# Antibody substitutions against a Eubacteriales carrier domain

A tyrosine flanked by two aspartates marks a loop on the target, a carrier domain-containing protein from Eubacteriales. The binding site combines this acidic loop with neighbouring helices, and the binder is an antibody Fv.

Target sequence: MEKEQIVTKLTEVIHDVLPELDEVDMHANMVNEYGVNSVSLIRLLVAAESKFDISFTDYELALSDYDSFSDIAAVIAEKLA

Starting binder: VH: QVQLVQSGPEVKKPGTSMKISCKASGFSLTNYYVQWVRQARGQRLEWIGWILFRFGFDNYAQKFQERVTITRDMSTSTAYMELSSLRSEDTAVYYCAANTRPGRAFDYWGQGTLVTVSS VL: DIQMTQSPSSLSASVGDRVTITCRASQSVYNRLNWYQQKPGRAPKLLIYAASSLHSGVPSRFSGSGSGTDFTLTISSLQPEDFATYYCQQIRPSRTTFGQGTKLEIK

All structures and binding outcomes here come from computational prediction, not from measurement. Numbering runs sequentially along each chain instead of following an antibody scheme. Binder residues are labelled heavy or light, and the rest belong to the target. Each mutant is made from and compared with the baseline, the best design so far.

## 1. Light P93I

What happens when isoleucine replaces this proline in CDR-L3?

Result: The modelled interface improves. Proline lies against D65 alone, whereas isoleucine also reaches E60, Y66 and V75. Its branched hydrocarbon side chain probably fills the space beside the tyrosine and valine more completely. Light P93I joins the baseline.

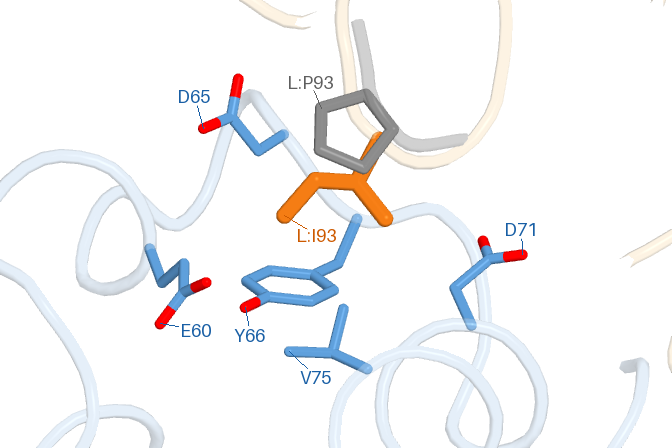
Light P93I with target E60, D65, Y66, D71 and V75, showing the old side chain in gray, the new one in orange and target residues in blue. Throughout, dashed lines are the polar contacts of just the one model drawn; a bond that most other predictions lack is treated as absent in the text.

## 2. Heavy Y33V

How does valine fare in place of this CDR-H1 tyrosine?

Result: The substitution is expected to hurt badly. Tyrosine rests against E78 and hydrogen-bonds to it, while the mutant cannot be placed reliably on the target. Valine is short and has no hydroxyl, so it plausibly fails at both jobs. The baseline keeps tyrosine.

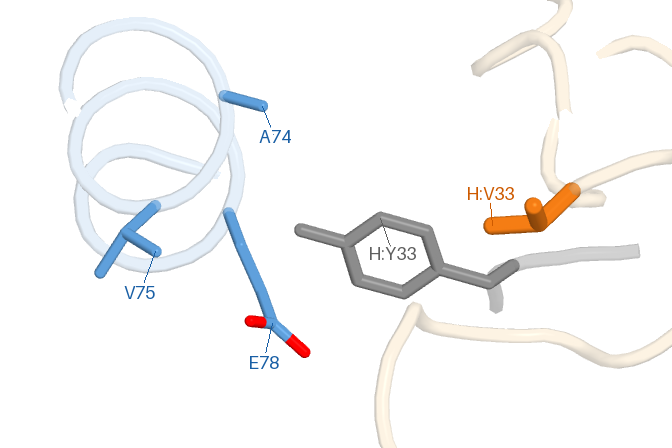
Heavy Y33V with target A74, V75 and E78.

## 3. Light S94R

What does arginine do at this CDR-L3 position?

Result: It is predicted to be harmful. Serine touches D67 and D71, and its backbone bonds to that of D65. Arginine still touches D71 and gains a salt bridge to E78, but gives up the D65 and D67 contacts, and light I93 loses Y66. The new charge pair seems not to repay a looser fit against the loop. Serine stays.

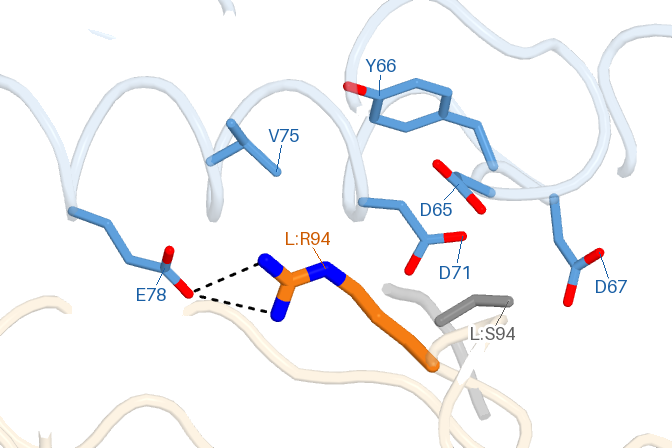
Light S94R with target D65, Y66, D67, D71, V75 and E78.

## 4. Heavy Y33K

How does the design respond to lysine here in CDR-H1?

Result: The modelled interface deteriorates. A salt bridge to E78 replaces tyrosine's hydrogen bond and close packing there. Heavy L52 shifts from A74 to E78, and light S94 loses its backbone bond to D65. Together with the valine mutant, this suggests that reaching E78 matters and that a ring with a hydroxyl does it better than a flexible charge. The baseline is unchanged.

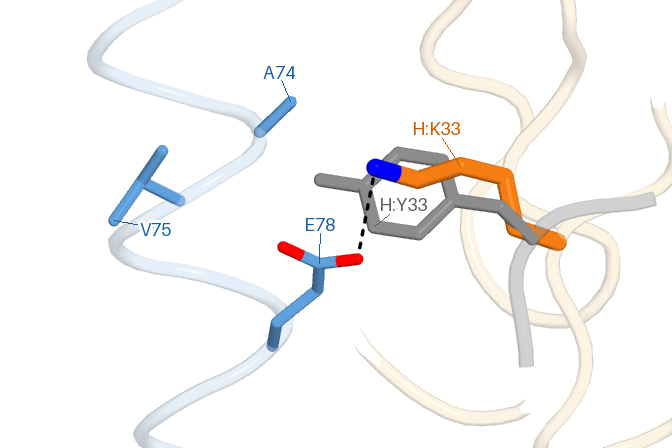
Heavy Y33K with target A74, V75 and E78.

## 5. Heavy F55W

What follows when this CDR-H2 phenylalanine becomes tryptophan?

Result: The change is expected to hurt. Phenylalanine covers I6, A77 and A81, whereas tryptophan keeps I6 and A77 but misses A81. Light S94 picks up a contact with Y66, yet the larger ring apparently matches the nonpolar patch less well. Phenylalanine is retained.

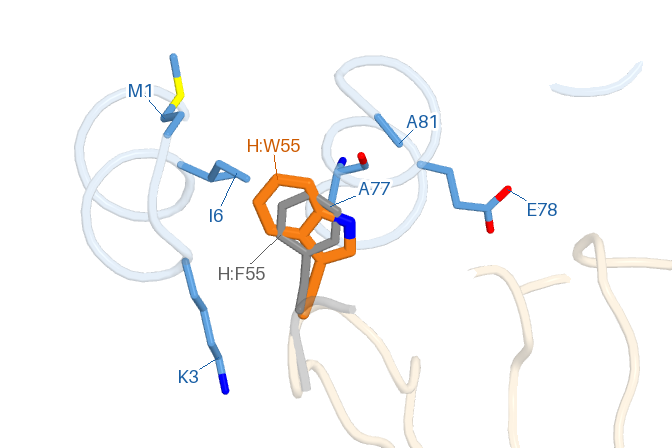
Heavy F55W with target M1, K3, I6, A77, E78 and A81.

## 6. Light R92T

What is the effect of exchanging this CDR-L3 arginine for threonine?

Result: The exchange is predicted to be helpful. Arginine makes a salt bridge with D67 and a hydrogen bond to the S64 backbone, and threonine keeps only the contact both make with D65. However, light S94 gains hydrogen bonds to the D67 backbone and to D71. The smaller residue may let CDR-L3 settle more closely onto the target. Light R92T is carried forward.

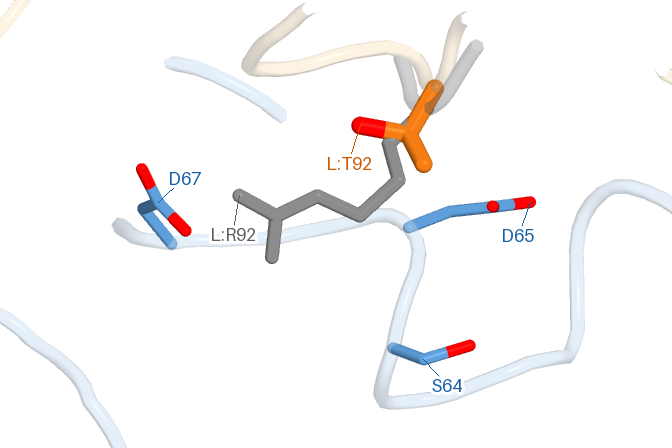
Light R92T with target S64, D65 and D67.

## 7. Heavy L52D

How does aspartate compare with leucine at this CDR-H2 position?

Result: The modelled interface deteriorates sharply. Leucine sits against the small, nonpolar A74, and with aspartate the prediction finds no dependable binding arrangement. The likely cause is a negative charge placed on a hydrophobic surface, close to the acidic E78. Leucine remains.

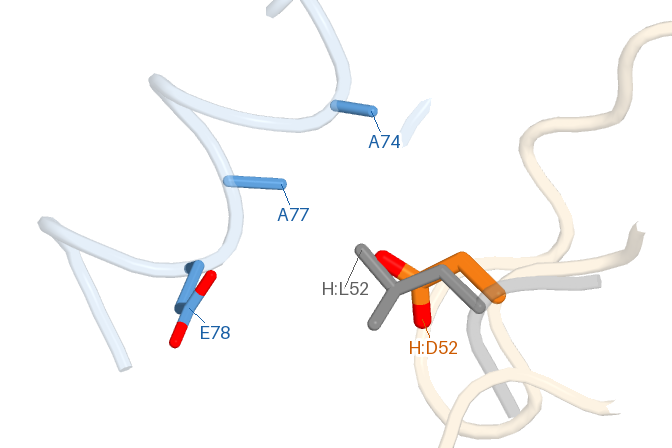
Heavy L52D with target A74, A77 and E78.

## 8. Light S94W

What happens with tryptophan at this point in CDR-L3?

Result: It is predicted to be very harmful. In the current baseline, serine hydrogen-bonds to D71 and to the backbone of D65 and D67. Tryptophan leans on Y66 and D71 but makes none of those bonds. Light R32 also loses its salt bridge to D65, and heavy F55 leaves I6, which suggests that the bulky ring shifts the whole binder. The mutant is set aside.

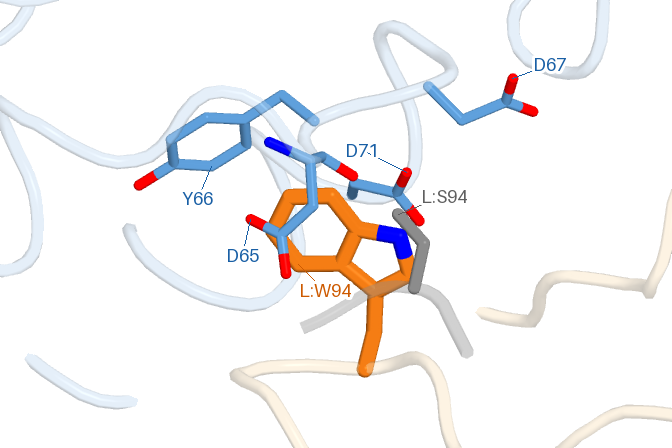
Light S94W with target D65, Y66, D67 and D71.

## 9. Light S94G

And what does glycine do at the same position?

Result: Glycine is expected to hurt. It preserves the backbone-to-backbone bond with D65 but loses serine's other hydrogen bonds and its contact with Y66 and D67. New heavy-chain bonds to H27, S70 and D71 do not make up the difference. Small size alone seems insufficient, and the hydroxyl probably matters. The baseline keeps serine.

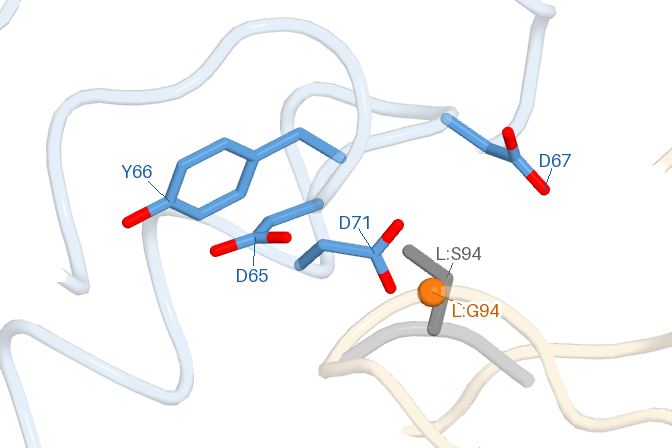
Light S94G with target D65, Y66, D67 and D71.

## 10. Heavy F57M

How does methionine perform in place of this CDR-H2 phenylalanine?

Result: The modelled interface deteriorates severely. Phenylalanine nestles among K3, I6, V7, A73, A74 and A77, where target helices meet, and the mutant has no trustworthy placement. Methionine is also hydrophobic, but its flexible chain probably cannot fill this space as a flat ring does. The substitution is dropped.

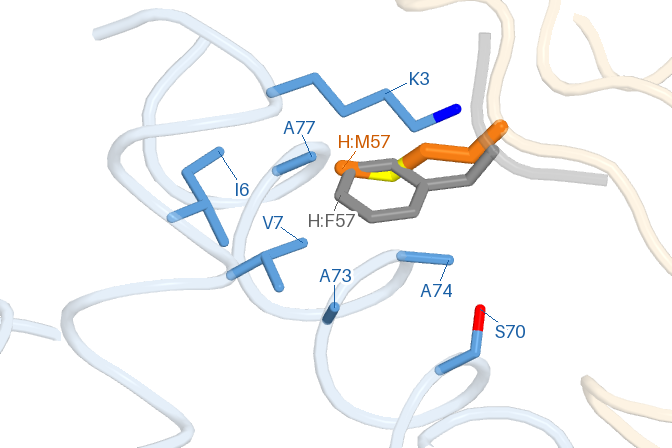
Heavy F57M with target K3, I6, V7, S70, A73, A74 and A77.

## 11. Light R95I

What comes of putting isoleucine in place of this CDR-L3 arginine?

Result: The substitution is expected to hurt a great deal. Arginine forms a salt bridge with D67, which isoleucine only grazes, and light S94 loses its hydrogen bond to D71. A hydrocarbon side chain offers the aspartate no polar partner, which likely explains much of the loss. Arginine stays.

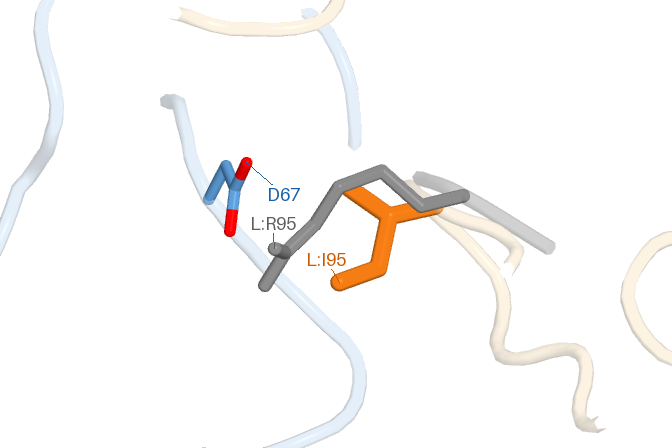
Light R95I with target D67.

## 12. Light T92V

What changes when this CDR-L3 threonine becomes valine?

Result: Valine is predicted to be strongly harmful. It keeps the D65 contact and adds a backbone hydrogen bond to Y59. However, light R32 loses its salt bridge to D65, light I93 leaves V75, and light S94 loses its backbone-to-backbone bond with D65. Swapping a hydroxyl for a methyl may be unfavorable beside the aspartate, though threonine's own contacts do not explain so large an effect. Threonine is kept.

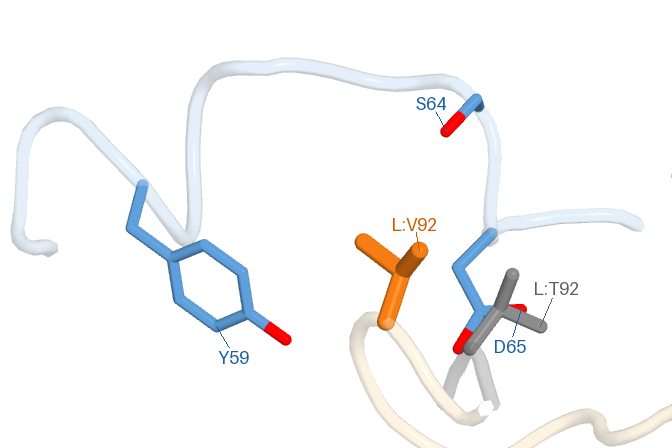
Light T92V with target Y59, S64 and D65.

## 13. Light S94H

How does histidine fare at this CDR-L3 position?

Result: The modelled interface deteriorates. Histidine touches D71 and bonds to its backbone, but abandons serine's contacts with D65, Y66 and D67. Light R32 loses its salt bridge to D65, and light I93 loses V75. Taken together, the mutants here suggest a need for a side chain that is both small and polar. The baseline stands.

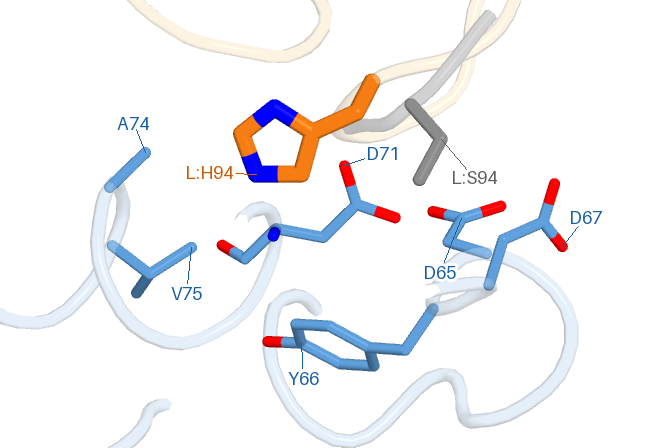
Light S94H with target D65, Y66, D67, D71, A74 and V75.

## 14. Light R95S

What is the outcome with serine at this position in CDR-L3?

Result: It is predicted to be harmful. Arginine's salt bridge to D67 disappears, serine makes no consistent contact, and light S94 loses its bonds to D71 and the D67 backbone. The penalty is smaller than with isoleucine, perhaps because serine is polar, but both mutants point to the value of the charge pair. Arginine is retained.

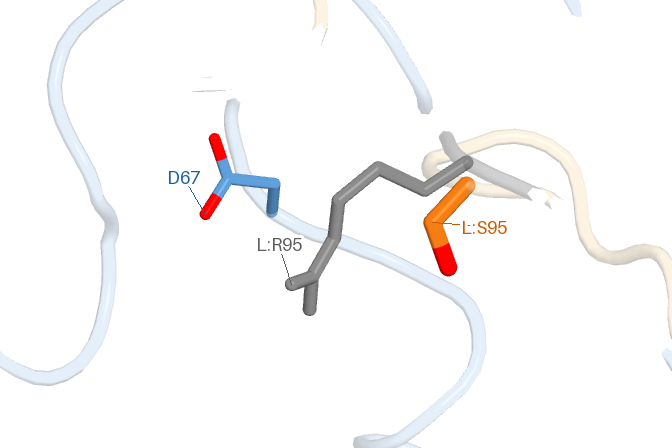
Light R95S with target D67.

## 15. Heavy F57W

How does the design respond to tryptophan here in CDR-H2?

Result: Tryptophan is expected to hurt severely. Phenylalanine's snug fit between the helices gives way to a complex that cannot be modelled with confidence. The double ring may simply be too large. Since methionine also fares badly, this spot seems to select for shape as well as hydrophobicity. Phenylalanine remains.

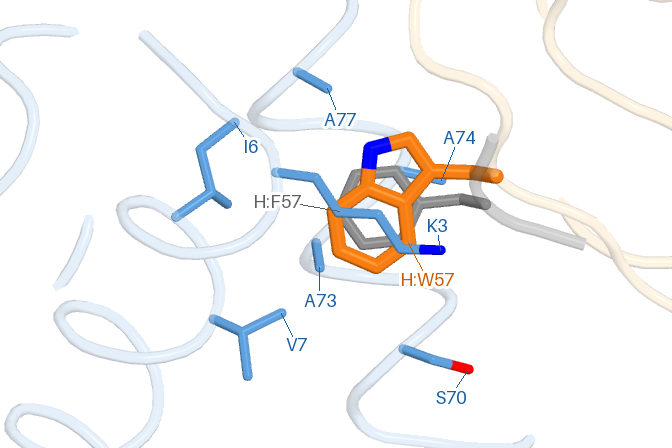
Heavy F57W with target K3, I6, V7, S70, A73, A74 and A77.

## 16. Light Y30R

What happens when arginine replaces this CDR-L1 tyrosine?

Result: The substitution is expected to help. Tyrosine has no lasting contact with the target, while arginine lies against Y59. Its long side chain can rest along an aromatic ring, and its positive charge probably suits the nearby acidic loop. Light Y30R enters the baseline.

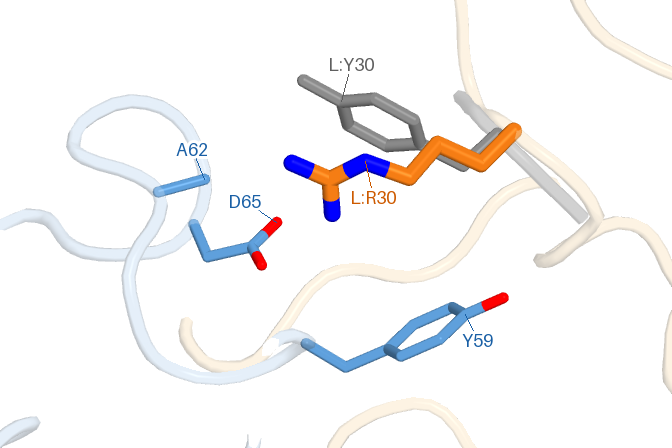
Light Y30R with target Y59, A62 and D65.

## 17. Heavy N59H

What does histidine do in place of this CDR-H2 asparagine?

Result: The modelled interface improves. In the baseline, asparagine hydrogen-bonds to D67. Histidine bonds to both D67 and D71 and sits closely against them. Its ring carries two nitrogens and more surface, which may let it span the aspartates. Heavy N59H is kept.

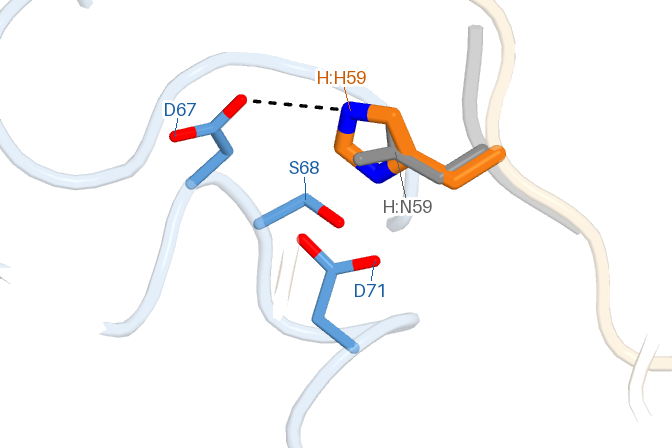
Heavy N59H with target D67, S68 and D71.

## The resulting design

The best design combines light P93I, R92T and Y30R with heavy N59H. Its modelled interface is far better than the starting one and is predicted with confidence.

Final binder: VH: QVQLVQSGPEVKKPGTSMKISCKASGFSLTNYYVQWVRQARGQRLEWIGWILFRFGFDHYAQKFQERVTITRDMSTSTAYMELSSLRSEDTAVYYCAANTRPGRAFDYWGQGTLVTVSS VL: DIQMTQSPSSLSASVGDRVTITCRASQSVRNRLNWYQQKPGRAPKLLIYAASSLHSGVPSRFSGSGSGTDFTLTISSLQPEDFATYYCQQITISRTTFGQGTKLEIK

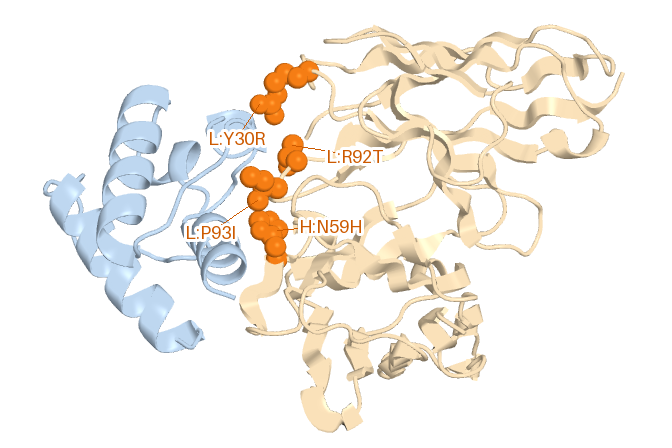
The whole final complex, with the target in pale blue, the binder in pale orange and side chains that differ from the start as orange spheres.

## What this target wants from a binder

On the helices, the predictions favor nonpolar side chains of the right shape. Heavy F57 fills the space around I6, V7, A73, A74 and A77, heavy F55 extends the cover to A81, and heavy W50 and L52 rest on A74. Tyrosine is preferred at heavy 33, although in the final model it is heavy P102 that touches E78.

Around the acidic loop, they favor well-placed positive charges and hydrogen bonds. In the final model, light R30 and R32 pair with D65, light R95 pairs with D67, and heavy H59 spans D67 and D71. CDR-L3 fits best with threonine at light 92, isoleucine at light 93 reaching Y66 and V75, and serine at light 94 bonding to the loop backbone and D71.

The predictions disfavor tryptophan at heavy 55 or 57, methionine at heavy 57, a negative charge at heavy 52, bulk or glycine at light 94, valine at light 92, and removal of the charge at light 95. They also warn against adding positive charge indiscriminately: at heavy 33 and light 94, a new salt bridge comes with a poorer modelled interface.